# A nanobody against the flagellar secretion chaperone FliS

Target, bacterial FliS: MEHTMTNTTYEKNTCVHAMVNISTIPLDLILLLYDGAIDYLRKTSLSMSQGNVSQKSHYIARGIAVIEELLASLDLDAGGDSVVHLQEIYLYMLRELTIANAEDDALRVHNVESLLRKLKSAWRQIG

Starting nanobody: QVQLVESGGGLVQPGRSLRLSCAASGYISHGGDTAWYRQAPGKQRELVASIYSQGIILYADSVKGRFTISRDNGKNTVYLQMNSLKPEDTAVYYCNVPRQDYWGQGTQVTVSS

The predicted pose of the binder on its target:
């Protein structure tokens, strides 16, 4: 029963509600941080395609730092299980970008960028 | 308790520059993350720029390339250098410490021929 249409609806509503209650910074700043991370990852991918190791290292480090700021903005005391889930997603992104930098793997960078875009869309629907 | 005081606003012609200052009257808790906002008459307050303790600086698209946010060595003052000012930059400018929701009283910037 709960794995059908009602489970999917419940899961989606719970995620949206938790996002409203989980941050110590306002939504417009969260969205600016997302745009910053996305922009740095796009520049990382471009630098990889150009073989520019110095620029790639610079941009991916900046993208990582923005995601670390998003992680630091989480209110772990207020958000319960939903904050923990978002924390795990940010940690996954950081791990993937670390591997992408070491292996020069543009696909991992694109995948993290795609996930950031999906999360940004969810944040915008809360506002 | 921290108080934020903005200064440096004024009336200038288009194309000119102003430098805004945001001075904190005490210690801002770890991080020191600071944002500049502006509010034009009849409009919602909008984010302009932000600076973070990790050295990350982010700008709204409308000011990117024209405005520069910076912090002094003591980290008690944050600046907004505003170059190539346009009439649409006319607003009250506020500094803000987002994590503690501290706000200054604002400084008026008017760009008019």
């Amino acid at each position: 029963m709960e794995h059908t249409m009602t489970n999917t609806t419940y899961e989606k509503n719970t995620c949206v509600h938790a996002m409203v209650n989980i941050s110590t910074i306002p939504l417009d700043l969260i969205l600016l941080l997302y745009d910053g991370a996305i922009d740095y990852l796009r520049k990382t991918s471009l630098s990889m395609s150009q073989g520019n190791v110095s620029q790639k290292s610079h941009y991916i480090a900046r993208g990582i730092a923005v995601i670390e700021e998003l992680l630091a903005s989480l209110d772990l005391d207020a958000g319960g299980d939903s904050v923990v889930h978002l924390q795990e997603i940010y940690l996954y992104m950081l791990r993937e970008l670390t591997i992408a930098n070491a292996e020069d793997d543009a696909l991992r960078v694109h995948n993290v960028e795609s996930l950031l875009r999906k999360l940004k869309s969810a944040w915008r629907q809360i506002g | 308790q921290v108080q934020l005081v903005e200064s440096g606003g004024g009336l200038v012609q288009p194309g000119r520059s102003l430098r805004l200052s945001c001075a904190a009257s005490g210690y801002i808790s770890h991080g020191g993350d600071t944002a500049w906002y502006r509010q034009a008459p009849g409009k919602q307050r909008e984010l302009v720029a932000s600076i973070y303790s990790q050295g990350i600086i982010l700008y709204a698209d409308s000011v990117k390339g024209r405005f520069t946010i910076s912090r002094d060595n003591g980290k008690n003052t944050v600046y907004l250098q505003m170059n190539s000012l346009k009439p649409e930059d006319t607003a009250v400018y506020y500094c803000n410490v987002p994590r503690q929701d501290y706000w200054g009283q604002g400084t008026q910037v008017t760009v008019s021929s």

The site was a largely helical surface of FliS. Its hydrophobic stretch comprised Leu29, Leu32, Leu33, Gly36, Ala65 and Val66, with Ile25 on an adjoining loop. Around these lay Asp28, Tyr40, Arg62, Glu68 and Glu69.

The nanobody, numbered sequentially along its chain rather than by an antibody scheme, began with framework Tyr37 hydrogen-bonded to target Asp28 and framework Leu47 against target Asp28, Leu29 and Leu32. CDR2 supplied hydrophobic packing. In CDR3, Pro98 rested on target Leu29 and Arg99 formed a salt bridge with target Glu69.

All structures and changes in binding were computed, not measured in the laboratory. Each variant was made from, and compared with, the best design up to that point, called the template.

## CDR2 and the helical face

With Leu58Val, the nanobody was predicted to bind much less strongly. In the template, this CDR2 leucine packed against target Leu32 and Leu33, whereas the variant could not be placed reliably on FliS. Valine is shorter and branches next to the backbone, so it may have been unable to reach the same surface.

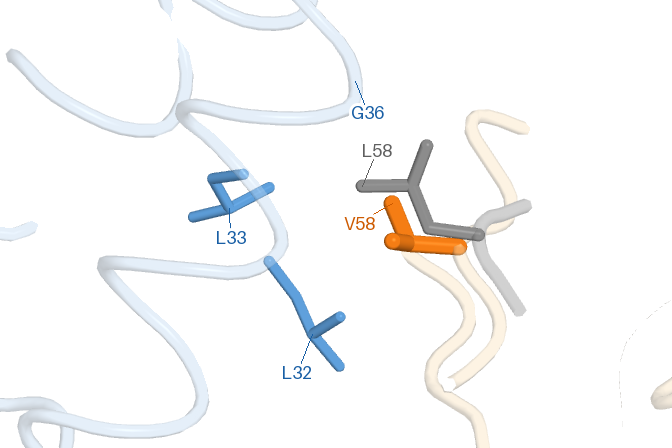
Leu58Val beside target Leu32, Leu33 and Gly36, with the old side chain in gray, the new one in orange and target residues in blue. These views use one predicted model apiece and draw its polar contacts as dashes; the text follows the consensus of the predictions, so the two can differ.

When Gln54Ser was introduced, modelled binding was greatly weakened. The glutamine had only brushed target Arg62, Ala65, Glu68 and Glu69, while the serine formed a hydrogen bond to Glu69. The contacts did not explain the loss, but the case showed that an added hydrogen bond need not improve an interface.

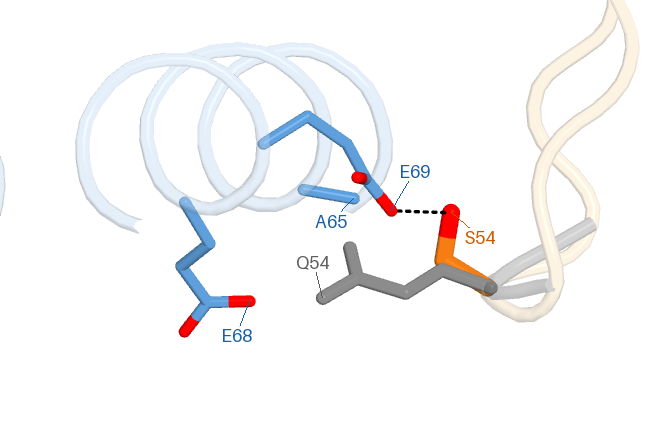
Gln54Ser near target Ala65, Glu68 and Glu69.

Gln54Met likely disfavored complex formation, and by a wide margin. Of the glutamine's light contacts, methionine retained only the one with target Arg62. Since neither a short polar side chain nor a long nonpolar one had served, this charged edge of the site may have called for both the reach and the amide of glutamine.

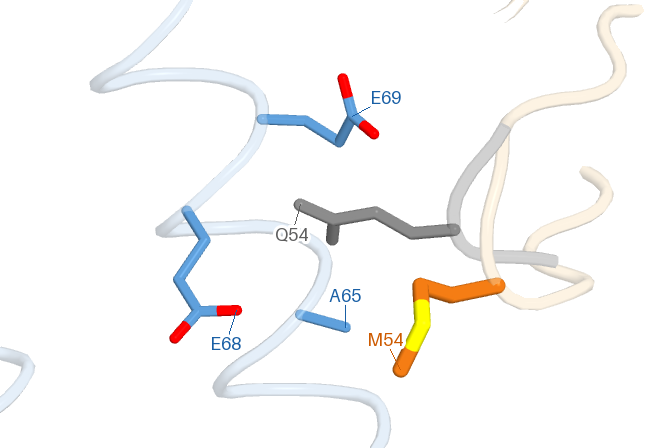
Gln54Met near target Ala65, Glu68 and Glu69.

Predicted affinity after Gln54Tyr + Leu58Met was sharply reduced. The pair replaced both the glutamine near the target's glutamates and the leucine on target Leu32 and Leu33. No dependable binding arrangement emerged, and this variant alone could not apportion the loss between the substitutions.

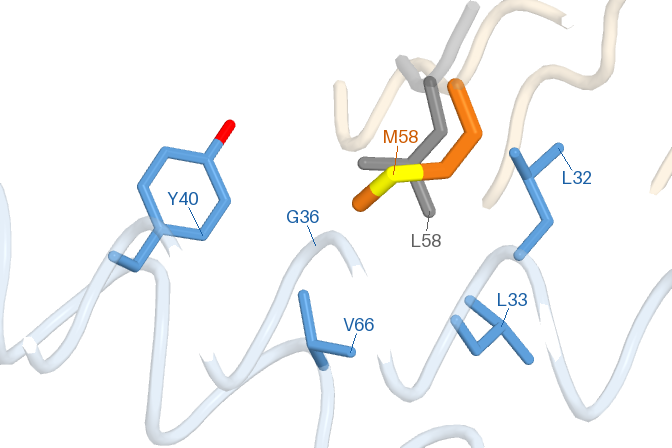
The Leu58Met substitution of the double variant, with target Leu32, Leu33, Gly36, Tyr40 and Val66.

Carrying Leu58Met by itself, the nanobody was again expected to bind far less strongly. Methionine kept the contact with target Leu32 and reached Gly36, but gave up Leu33. Together with the valine result, this suggested that the branched shape of leucine mattered as well as its hydrophobicity. It also meant that the preceding loss could not be pinned on Gln54Tyr.

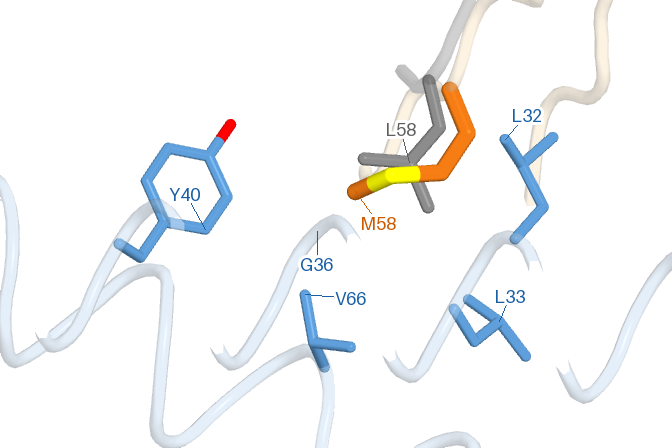
Leu58Met with target Leu32, Leu33, Gly36, Tyr40 and Val66.

Introducing Tyr52Leu + Leu58Phe weakened computed binding severely. Binder Leu52 packed on target Leu33 and Glu69, as the tyrosine had. Phe58 kept target Leu32 and Leu33 and extended to Gly36, Tyr40 and Val66, while binder Ile56 exchanged target Ala65 for Tyr40. The larger ring may have disturbed the seating of CDR2 despite its broader contact, although neither substitution was tested separately. The starting nanobody remained the template.

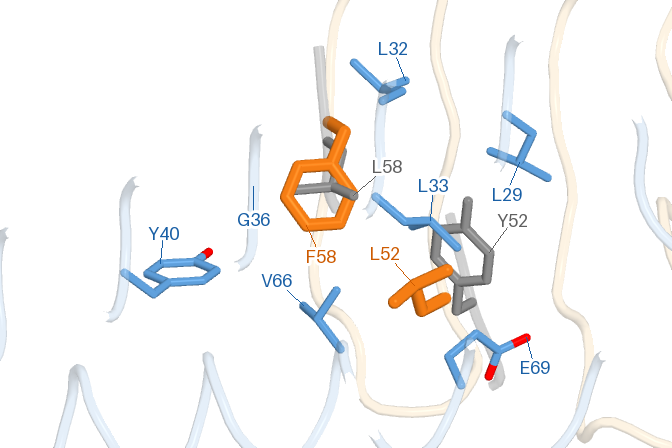
Tyr52Leu + Leu58Phe with target Leu29, Leu32, Leu33, Gly36, Tyr40, Val66 and Glu69.

## Around Glu69 and Arg62 of the target

Asp33Ser, in CDR1, was predicted to disfavor complex formation. The aspartate had lain close to the like charge of target Glu69. Serine removed that charge, but only grazed target Glu68, and the nanobody adopted a different orientation. Relieving the repulsion was apparently not sufficient when the replacement was small and polar.

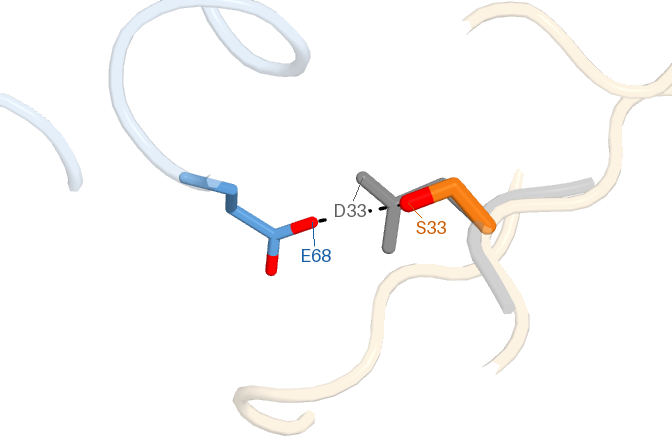
Asp33Ser near target Glu68, with the old binder laid onto the new pose.

Modelled affinity after Ile56Val was improved. The isoleucine had packed on target Arg62, Ala65 and Val66; valine kept Ala65 and Val66 and met Glu69 in place of Arg62. Removing a single carbon while preserving the branched, nonpolar character may have let CDR2 settle more comfortably against this helix. The variant became the template.

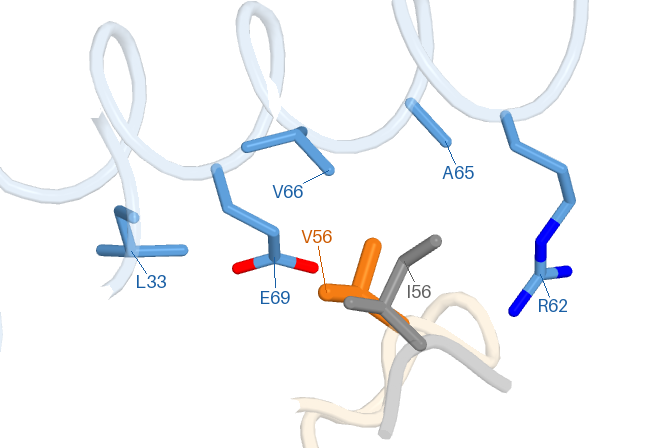
Ile56Val with target Leu33, Arg62, Ala65, Val66 and Glu69.

With Gly55Trp + Val56Gln, the nanobody was predicted to bind much more weakly. In the template, the backbone of Gly55 hydrogen-bonded to target Arg62, and Val56 lay on target Ala65, Val66 and Glu69. The variant had no trustworthy placement. Tryptophan may have strained a turn suited to glycine, or glutamine may have fitted poorly on the nonpolar surface; the two effects could not be separated.

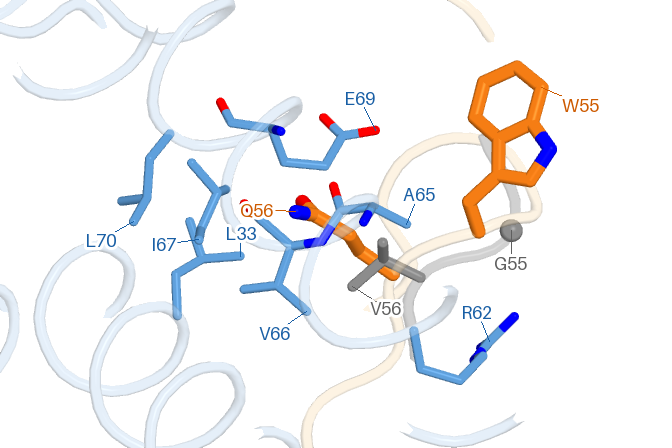
Gly55Trp + Val56Gln laid onto the earlier design's pose, with target Leu33, Arg62, Ala65, Val66 and Glu69.

When Ile57Pro was introduced into the template, computed binding fell steeply. The isoleucine had made only glancing contact with target Tyr40 and Arg62. Proline packed on Arg62 and formed a backbone hydrogen bond to Tyr40, while binder Gln54 gained packing on target Ala65 and a hydrogen bond to Glu68. However, binder Val56 left target Ala65, Val66 and Glu69 for Tyr40. Proline restricts the backbone, and in this template it seemed to reposition the loop at the cost of useful packing.

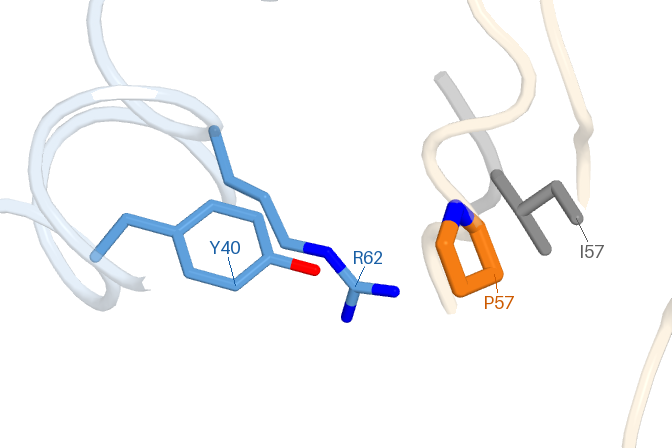
Ile57Pro with target Tyr40 and Arg62.

Gln54Ser, now in the Val56 template, was again likely to disfavor complex formation strongly. A hydrogen bond to target Glu69 replaced the glutamine's slight contacts with Glu68 and Glu69. The nanobody also shifted, so that its Leu47 lost target Asp28 and its Val56 lost target Val66. The local bond may have come at the expense of the wider fit.

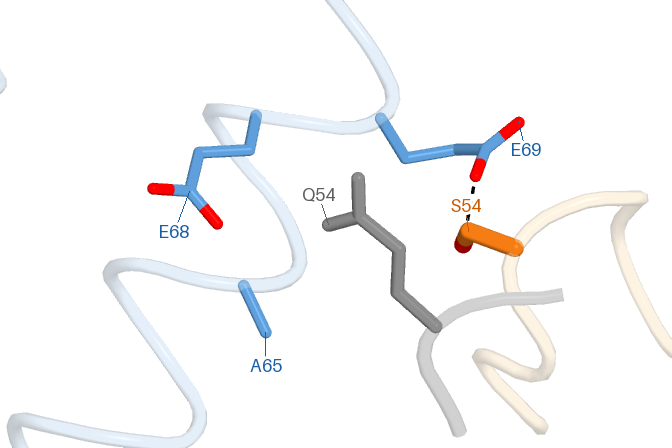
Gln54Ser in the Val56 template, near target Ala65, Glu68 and Glu69.

## Beside Leu29 and Leu33 of the target

Expected affinity after Ser50Tyr was greatly reduced. This CDR2 serine had scarcely reached target Leu29 and Leu32, whereas tyrosine packed on Leu29, Leu33 and Glu69 and hydrogen-bonded to Glu69. Binder Pro98 and Arg99 gained packing on target Ile25 and Ala72, respectively. Yet binder Tyr52 lost target Leu33, and Val56 lost target Glu69, suggesting that the new ring displaced its neighbors.

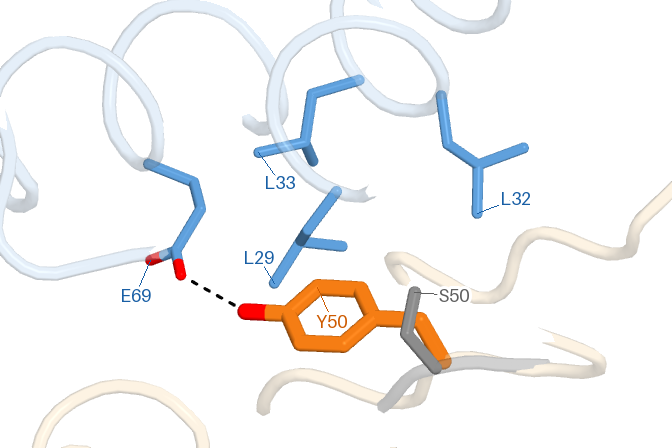
Ser50Tyr with target Leu29, Leu32, Leu33 and Glu69.

With Asp33Ile, the nanobody was predicted to bind more strongly. The substitution removed the negative charge near target Glu69, although the isoleucine itself made only faint contact with target Ile25. Binder Tyr52 now packed on target Leu29 and hydrogen-bonded to its backbone, and the backbone of binder Ser53 bonded to Glu69. Given the earlier serine result, the benefit probably required moderate hydrophobic bulk as well as loss of the charge. This variant, carrying Ile33 and Val56, became the template.

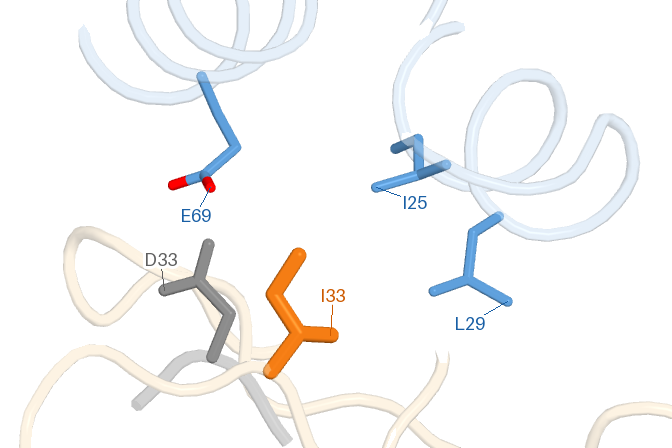
Asp33Ile with target Ile25, Leu29 and Glu69.

When Ile57Pro was introduced into this template, modelled binding was weakened. Ile57 had no persistent contact with FliS, and proline only skimmed target Tyr40 and Arg62. Binder Gln54 again gained target Ala65 and Glu68, but gave up its packing and backbone hydrogen bond with Glu69. Binder Tyr52 also lost its bond to the backbone of target Leu29. The rearranged loop appeared to surrender more than it gained.

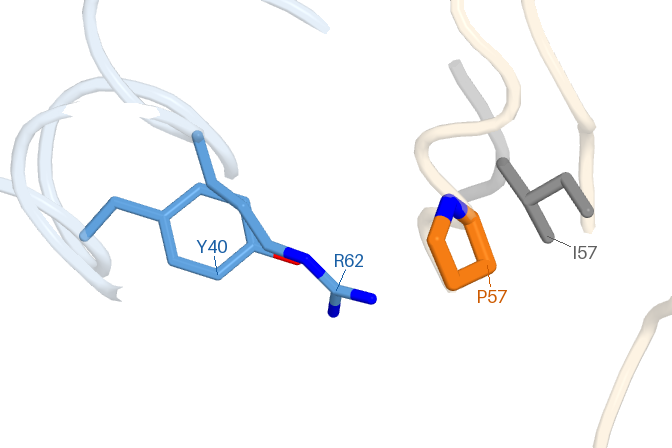
Ile57Pro in the template carrying Ile33 and Val56, near target Tyr40 and Arg62.

Tyr52Ile + Ile57Pro likely favored complex formation. Tyr52 had packed on target Leu29, Leu33 and Glu69 and bonded to the Leu29 backbone. Isoleucine kept Leu33 and Glu69 and added Ala65 and Val66, while binder Ile33 took up contact with Leu29. Where Ile57 had been idle, the Pro57 backbone hydrogen-bonded to target Tyr40. Binder Gln54 again moved from target Glu69 to Ala65 and Glu68, and Val56 left Ala65.

Because proline alone had been unfavorable in the same template, Ile52 appeared to suit the altered loop, perhaps by covering the surface from which Val56 withdrew. Tyr52Ile was never tested without the proline. Both substitutions were carried into the template.

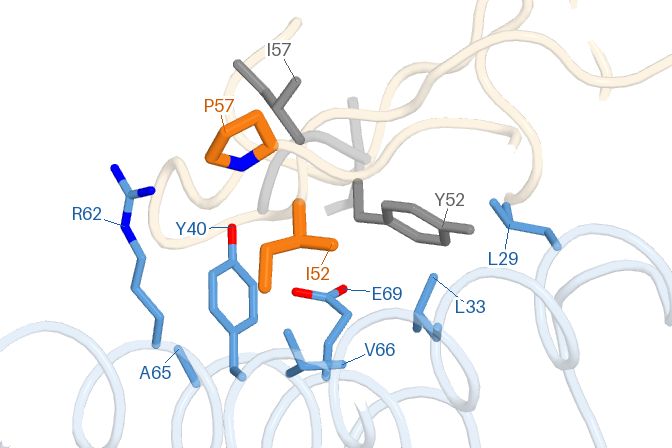
Tyr52Ile + Ile57Pro with target Leu29, Leu33, Tyr40, Arg62, Ala65, Val66 and Glu69.

Predicted affinity after Ile33Tyr was reduced. The isoleucine had packed on target Leu29, and tyrosine extended this contact to target Ile25 and Leu33. At the same time, binder Ile52 lost its hold on target Leu33. As at binder position 50, an aromatic ring seemed to compete for surface that CDR2 already occupied.

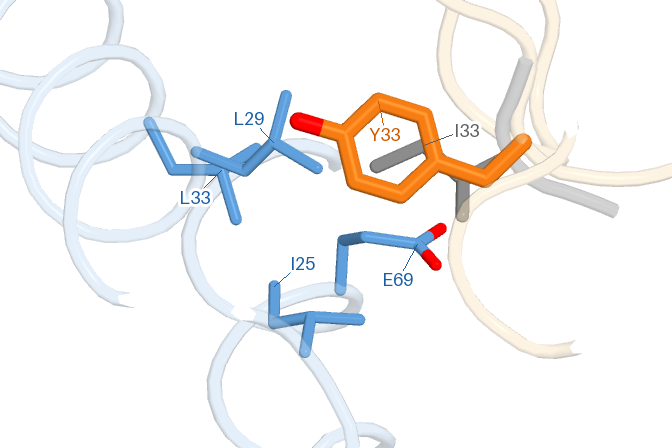
Ile33Tyr with target Ile25, Leu29, Leu33 and Glu69.

## What the FliS surface favored

The best design carried Asp33Ile + Tyr52Ile + Ile56Val + Ile57Pro. It was predicted to bind far better than the starting nanobody, and its interface was modelled with confidence.

Its sequence: QVQLVESGGGLVQPGRSLRLSCAASGYISHGGITAWYRQAPGKQRELVASIISQGVPLYADSVKGRFTISRDNGKNTVYLQMNSLKPEDTAVYYCNVPRQDYWGQGTQVTVSS

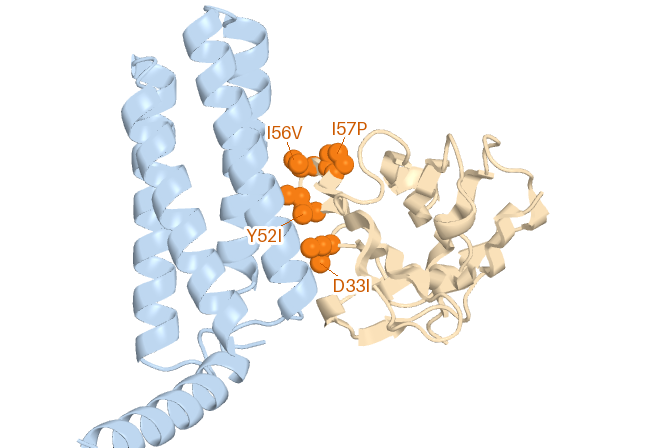
The whole final complex, with FliS in pale blue, the nanobody in pale orange and the side chains that differ from the start as orange spheres.

The predictions favored branched aliphatic side chains over the target's hydrophobic stretch. Binder Leu58 covered target Leu32, Leu33 and Gly36, and binder Ile33 met target Leu29. Ile52, in partnership with Pro57, spanned target Leu33, Ala65, Val66 and Glu69, while the compact Val56 came to rest on target Tyr40 and Arg62. Binder Leu47 and Pro98 also packed around target Leu29, although neither was varied.

At the rim, the favored design offered polar partners. Binder Gln54 hydrogen-bonded to target Glu68, Ser53 to Glu69 and the Pro57 backbone to Tyr40. The untested Tyr37 and Arg99 kept their hydrogen bond to target Asp28 and salt bridge with Glu69, respectively.

The predictions argued against aspartate or serine at binder position 33, tyrosine at 33 or 50, the replacements tried for Gln54 and Leu58, the Gly55Trp + Val56Gln pair, and Pro57 alongside Tyr52. Overall, they favored moderately sized hydrophobic residues that shared the surface, rather than larger ones that gained contacts by displacing their neighbors.